Client: What kind of surface does the binder cover on Cmr5, the CRISPR type III-B protein from Nocardiopsis?

Consultant: A mostly helical one, where glycines and alanines lie beside leucines and tyrosines, with a loop along one edge. All the structures and binding effects here come from computation, not experiment.

Client: The target sequence is: MSTAKRLDNQMAGLAYQILQPGFTLEVRTRMRQLPARLRGGGLAATYAFILSHSGQANAVEKAYTRLAEVIARYVAEHRLIPDGPEQMDPYLFLEQLSKSKMTPTTYTRISLRVEALAGWMSRLSDALEPQSDQGGDRGQE

The starting design, a 65-residue minibinder, is: SKEELRRLHREYQRFRNDFEEILENLKKKKKKNPSEKLKKLIKLLYKVFENQQEFFQEEMWKILS

Backbone model:
């Protein structure tokens, strides 16, 4: 099994998560915005922004929740935090960022990897057509 | 260098302004709809803010030394 085949499996996994029921315009929009937000504000402020807008009340809140979950899962699965949790929800990831033992070197490595992930999600979301939901209002069609 | 220090200072100011806006919005949300989950989020974000300030201070010290 070649390294290229493993990278293809990672992309397939990301594509599958994007294609989960509810790939709406709101989800695509947030995935397309993410790379620029990370470049402009950095990882910590961007993740705080995402969490501050996360929830289940509407399609926008659900889209931010999905972004937060994908990022936390990616960081944990790729073991980017030395001696960190093997599984993370968004709150546990935020807790890791808050610890005094989080070094600037580790933080920078995580930041670069999350920016790369954001680039992948943005490109995949550009290739996919969202469902005809606008702002979670399904009754106006 | 002086250029690095100026860049780092600008990044810190932007980070501070962004984070303060986020916290203000969350405090309004908490006041309107209090919850233990939101209260915990706000507390955790303060800790993240403190850690990031330490990162900026450490980087500034490296440039000055």
């Amino acid at each position: 099994m070649s390294t290229a085949k493993r990278l293809d499996n990672q992309m397939a996994g990301l594509a599958y998560q994007i294609l989960q029921p509810g790939f709406t315009l709101e989800v695509r929009t947030r995935m397309r915005q993410l790379p620029a937000r990370l470049r402009g504000g950095g990882l910590a402020a961007t993740y705080a922004f995402i969490l501050s807008h996360s929830g289940q009340a509407n399609a926008v809140e659900k889209a931010y929740t999905r972004l937060a979950e994908v990022i936390a899962r990616y960081v944990a699965e790729h073991r980017l935090i030395p001696d960190g949790p093997e599984q993370m929800d968004p709150y546990l990831f935020l807790e890791q960022l808050s610890k005094s033992k989080m070094t600037p070197t580790t933080y920078t490595r995580i930041s670069l990897r999350v920016e790369a992930l954001a680039g992948w999600m943005s490109r995949l979301s550009d290739a996919l057509e969202p469902q005809s939901d606008q702002g979670g209002d399904r009754g106006q069609e | 260098s002086k250029e690095e220090l100026r860049r780092l200072h600008r990044e810190y100011q932007r980070f501070r302004n962004d984070f303060e806006e986020i916290l203000e919005n969350l405090k309004k949300k908490k006041k309107k709809n209090p919850s233990e989950k939101l209260k915990k989020l706000i507390k955790l974000l303060y800790k993240v803010f403190e850690n990031q300030q330490e990162f900026f201070q450490e980087e500034m010290w490296k440039i000055l030394s």

How do they fit together?

Consultant: The binder lays two helices on the target. On the first, F19 and I22 cover the target's patch of A44, A45, A48 and F49. On the second, L41, L44, L45 and V48 gather around target L51, Y91 and L94, while N51 and F55 reach the target's loop near K99 and M102.

Client: How does a candidate with F15S and E54R compare?

Consultant: It is predicted to strengthen binding greatly and becomes the running best. Position 15 only grazes target A45 either way. Binder E54 has no lasting contact, whereas R54 hydrogen-bonds to the backbone of target K99, S100 and M102. Arginine can donate to carbonyls and glutamate cannot, a plausible reason, though the mutations are not separated. Binder R7 also gains a salt bridge to target E115, and binder E11 meets target G42 and Y107.

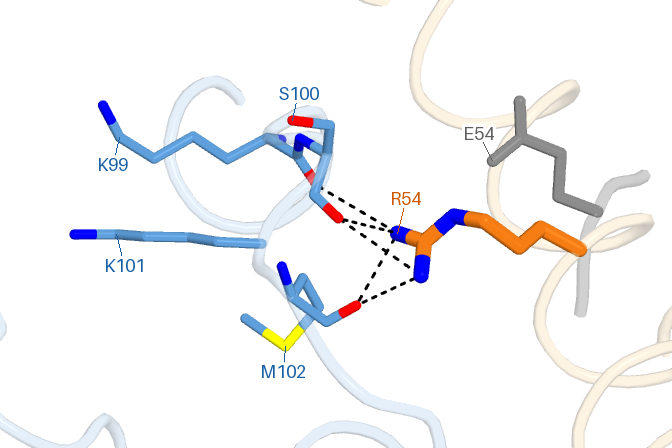
E54R beside target K99, S100, K101 and M102, with the old side chain gray, the new one orange and target residues blue. Throughout, dashed lines are the polar contacts of just the one model drawn; only those that persist from model to model count as bonds in the text.

Client: With both carried forward, what about L41T and F55L?

Consultant: That pair is expected to reduce affinity. Binder L41 rests on target L51 and Y91, but the shorter, polar threonine hardly reaches Y91. L55 keeps the phenylalanine's partners, target M102, T103, P104 and Y107, so suspicion leans toward position 41.

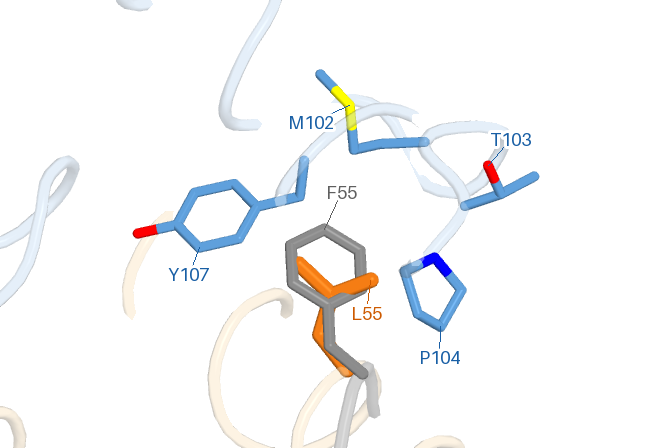
F55L with target M102, T103, P104 and Y107.

Client: And L45Q alone?

Consultant: Binding is predicted to weaken. The glutamine still lies against target A48 and L94, but these nonpolar side chains offer its amide no hydrogen bonds, which probably makes it costly to bury.

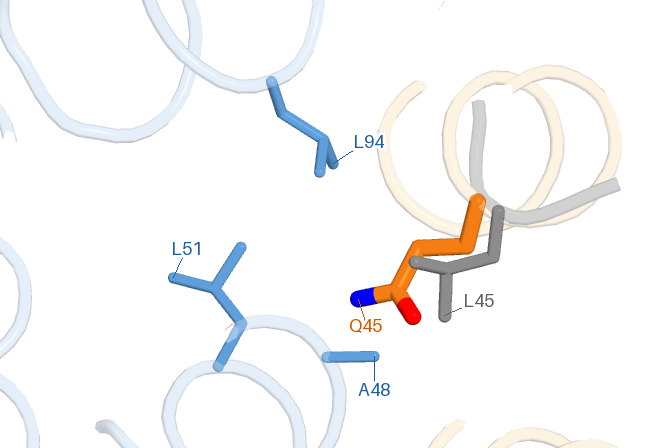
L45Q with target A48, L51 and L94.

Client: What happens with F19A and L41K?

Consultant: They are predicted to impair binding severely. Binder A19 loses the ring's hold on target A44, A45 and A48. K41 brings a charge to a greasy site and only brushes target L51 and L94. Either could be responsible.

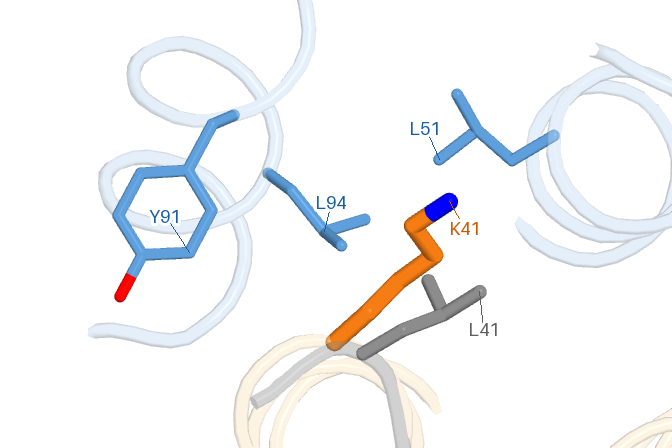
L41K with target L51, Y91 and L94.

Client: Suppose the mutations are K37W and L41M.

Consultant: This candidate is expected to reduce affinity. Despite its size, W37 makes less contact with target Y91 than the lysine does. M41 keeps target L51 but trades Y91 for L94, so hydrophobicity alone may not be enough here.

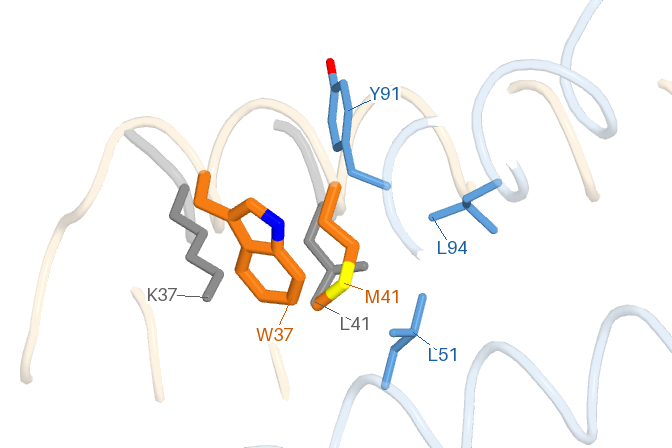
L41M and K37W with target L51, Y91 and L94.

Client: How about K47F with R54E?

Consultant: Binding is predicted to weaken drastically, and no reliable pose emerges. In the running best, K47 leans on target S98 and R54 bonds to the loop backbone, which glutamate cannot do in the same way. Yet the starting design docks with E54, so F47 may share the blame.

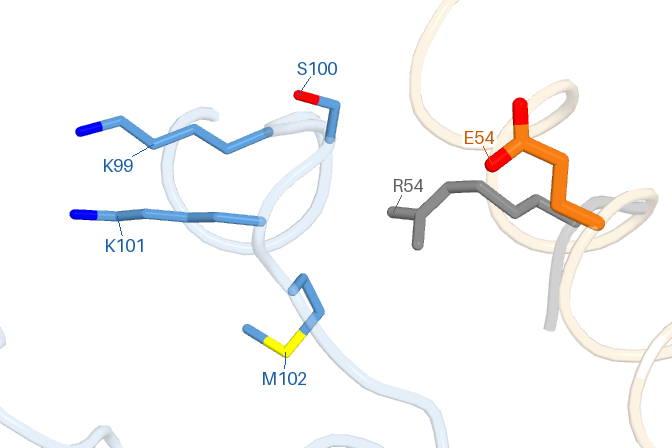
R54E with target K99, S100, K101 and M102.

Client: What do I22V and K29M do?

Consultant: They are expected to reduce affinity sharply. V22 still meets target A48 and F49, and position 29 skims target S52 as before. Binder F19 and R54 lose some contacts, but the local picture does not explain so large a drop.

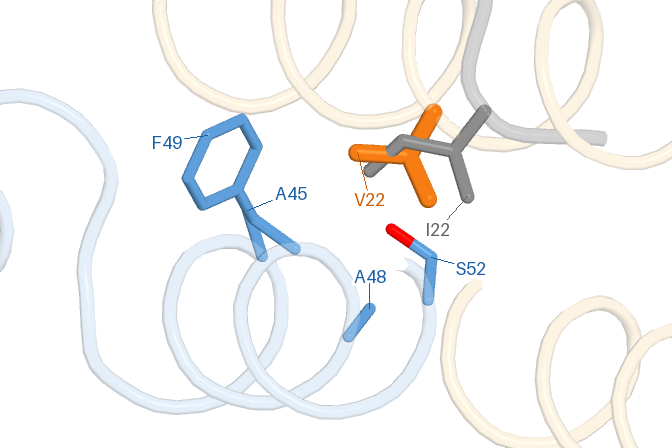
I22V with target A45, A48, F49 and S52.

Client: And R14Q together with F55S?

Consultant: The pair is predicted to impair binding greatly. Q14 gives up the arginine's hydrogen bond to the backbone of target G40. Serine is too small to replace the ring spread over target M102, T103, P104 and Y107, and just grazes M102 and P104. Both losses could matter.

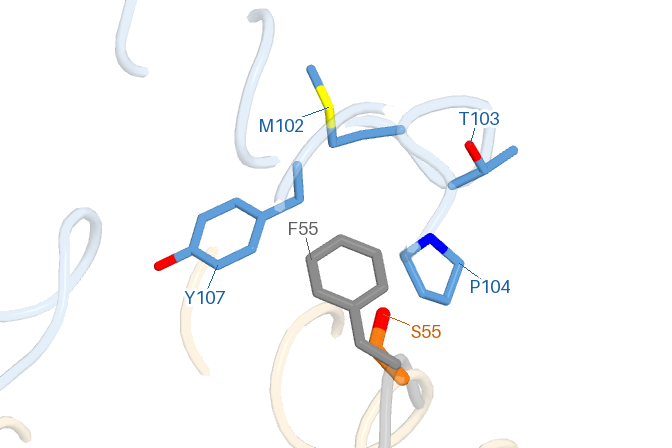
F55S with target M102, T103, P104 and Y107.

Client: How do R7K and N51D fare?

Consultant: They are predicted to weaken binding markedly, leaving no trustworthy pose. In the running best, R7 bonds to target S111 and E115, and N51 to the backbone of target L97, S98 and K99. Aspartate lacks asparagine's donor group and would face carbonyls with a negative charge. That is a likely cause, though R7K may contribute.

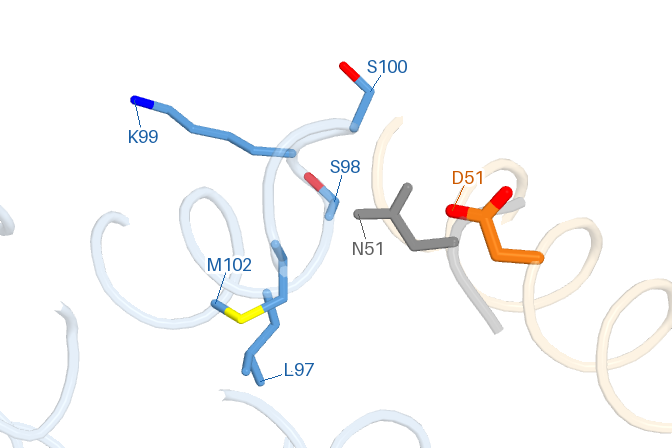
N51D with target L97, S98, K99, S100 and M102.

Client: What about I22W by itself?

Consultant: It is expected to reduce affinity. Isoleucine sits on target A48 and F49, while tryptophan covers A45 and A48. Binder F19 loses its contacts with the target's alanines, suggesting that the bulky ring crowds out its neighbour.

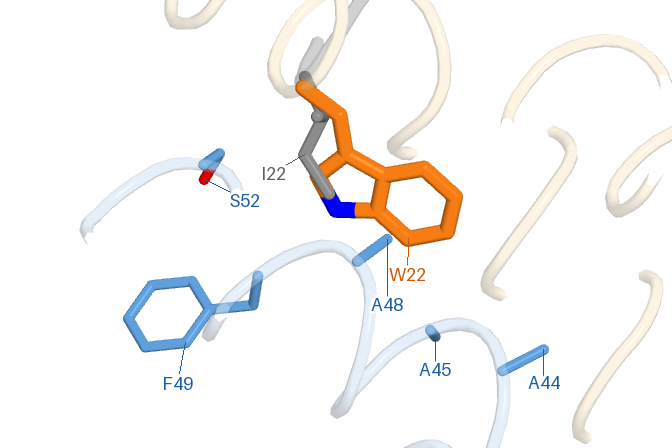
I22W with target A44, A45, A48, F49 and S52.

Client: And a candidate carrying L8D and L41I?

Consultant: It is predicted to impair binding substantially. Position 8 goes from slight contact to hydrogen bonds with target T105 and T108, but the binder shifts, and I41 leaves target Y91 to lie on A48, L51 and S52. The new bonds apparently do not compensate for the altered fit.

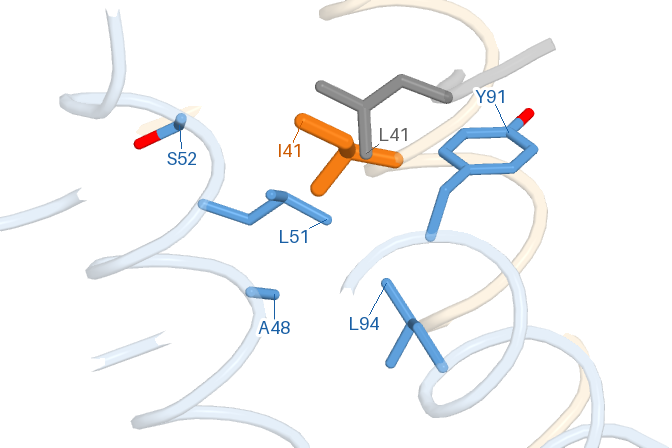
L41I with target A48, L51, S52, Y91 and L94.

Client: What comes of K29T and L44R?

Consultant: Binding is predicted to weaken greatly. T29 loses a faint contact with target S52. R44 bonds to target S98 instead of packing on L94 and E95, and in the shifted pose binder L41 leaves target L51 and binder V48 leaves target L94. A charge probably suits this hydrophobic cluster poorly.

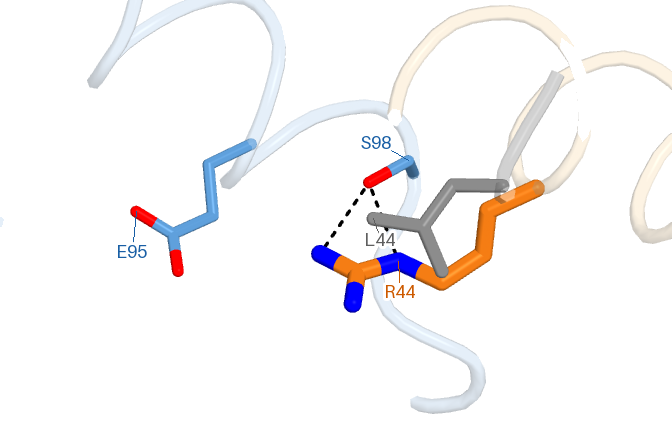
L44R with target E95 and S98, the old binder overlaid on the new pose.

Client: How about I22T and L45V?

Consultant: These are expected to enhance affinity, making this the running best. T22 keeps target A48 and F49, while V45 keeps A48 and releases L94. Smaller side chains may let the helices settle differently, as binder S15 now bonds to the backbone of target G41 and binder K29 to that of S52. Size alone cannot explain it, given the I22V candidate. The target contacts of binder R7 with E115 and E11 with G42 and Y107 vanish, so they seem dispensable.

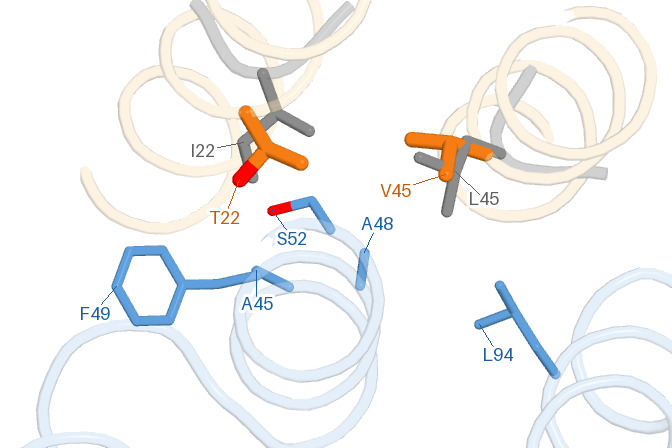
I22T and L45V with target A45, A48, F49, S52 and L94.

Client: Building on that, what does F19L do?

Consultant: It is predicted to improve binding and joins the running best. Leucine touches only target A45, where phenylalanine also covers A44 and A48. However, binder K37 and K40 gain contact with target Y91, and K47 with S98. The smaller residue may let the other helix seat better.

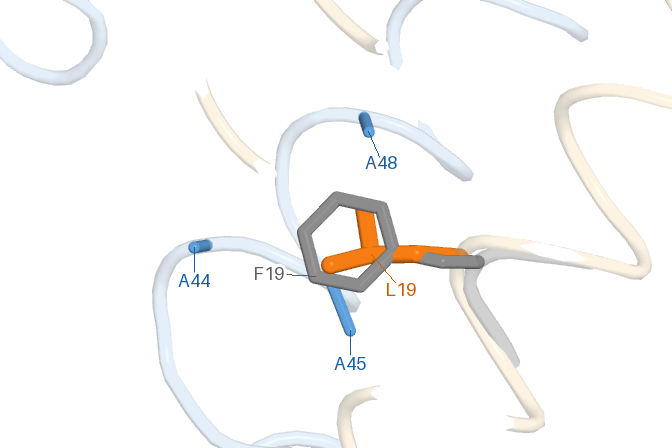
F19L with target A44, A45 and A48.

Client: And E11K with K47R?

Consultant: Predicted binding is essentially unchanged, so neither is kept. Position 11 has no lasting target contact with either charge, and R47 rests on target S98 just as lysine does.

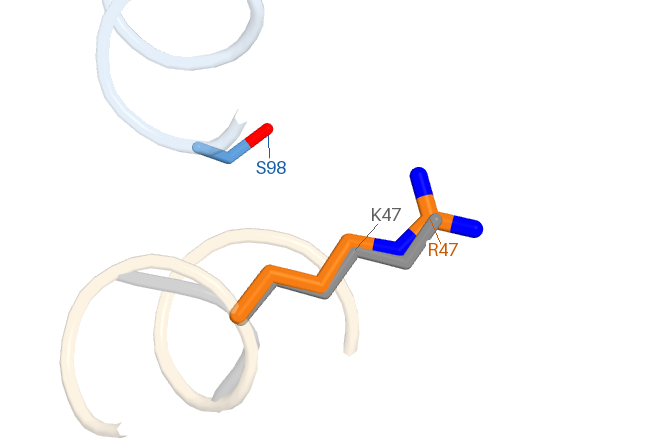
K47R with target S98.

Client: What about K62M and S65A?

Consultant: Affinity is expected to stay about level, and the running best stands. M62 drops a marginal contact with target T105, and position 65 stays clear of the target, so little is at stake.

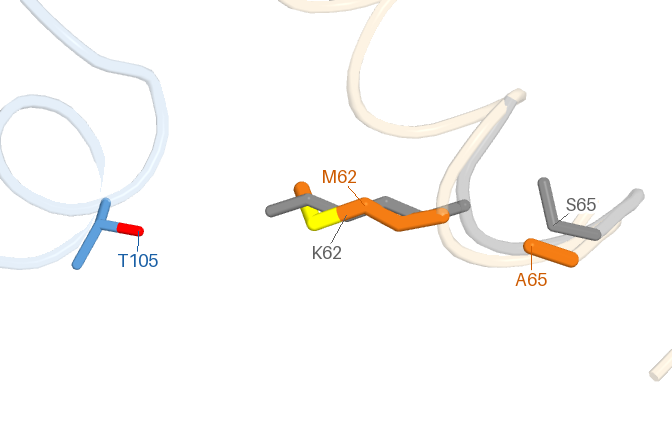
K62M and S65A with target T105.

Client: How do L26K and E58K fare?

Consultant: They are predicted to impair binding heavily, with no dependable pose. In the running best, L26 packs against target S52 and E58 against P104. Lysines may disturb either contact while making the binder more positive, but the cause is unresolved.

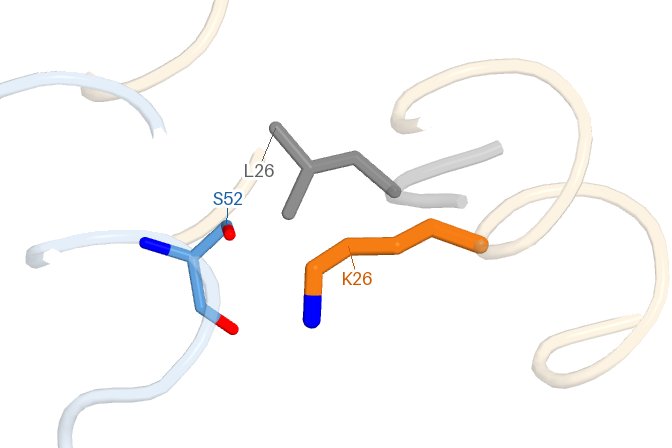
L26K with target S52, the variant overlaid on the earlier design's pose.

Client: And T22R with L44N?

Consultant: This pair is expected to reduce affinity steeply, again without a credible pose. Arginine may be too large for threonine's place on target A48, and asparagine too polar to replace leucine against target L94 and E95.

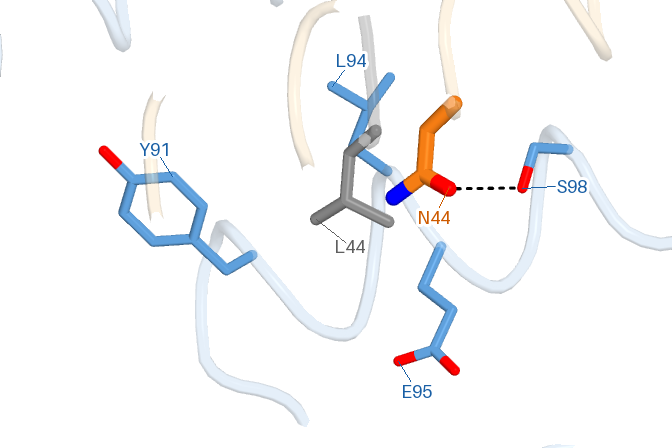
L44N with target Y91, L94, E95 and S98.

Client: What about D18G and K47R?

Consultant: No real change in binding is predicted, so they are not carried forward. Binder D18 only skims target G41 and A45, and glycine still skims A45. R47 again keeps target S98.

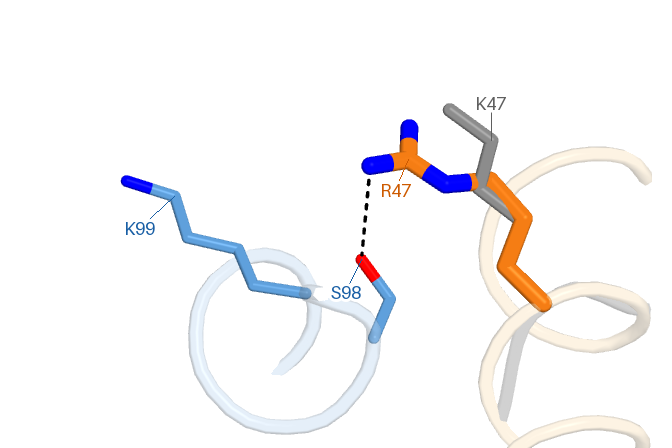
K47R with target S98 and K99.

Client: Which design is best overall?

Consultant: The one carrying F15S, F19L, I22T, L45V and E54R. It is predicted to bind far more strongly than the start, with a confidently modelled interface.

Its sequence is: SKEELRRLHREYQRSRNDLEETLENLKKKKKKNPSEKLKKLIKLVYKVFENQQRFFQEEMWKILS

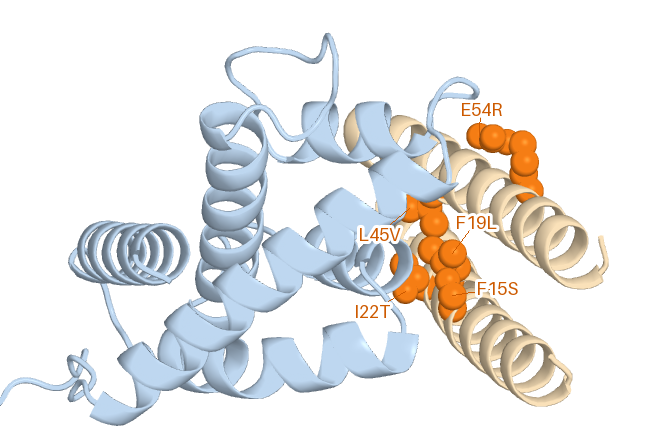
The final complex, with the target pale blue, the binder pale orange and side chains that differ from the start as orange spheres.

Client: So what does this target want from a binder?

Consultant: The predictions favor leucines at binder positions 41 and 44 against target L51, Y91 and L94, with V48 alongside and L26 on target S52. Over the target's alanines they favor modest side chains: binder L19, T22 and V45. At the target's loop they favor donors to the backbone, binder N51 and R54, and a large hydrophobic residue such as F55 across target M102 to Y107. Binder positions 11, 18, 62 and 65 look tolerant, and 47 accepts lysine or arginine.

The predictions disfavor bulk at binder position 22, glutamine at 45, polar or charged residues at 41 and 44, serine at 55, and acids at 51 and 54. Many of these lessons rest on paired mutations, so single positions are less certain than the overall pattern.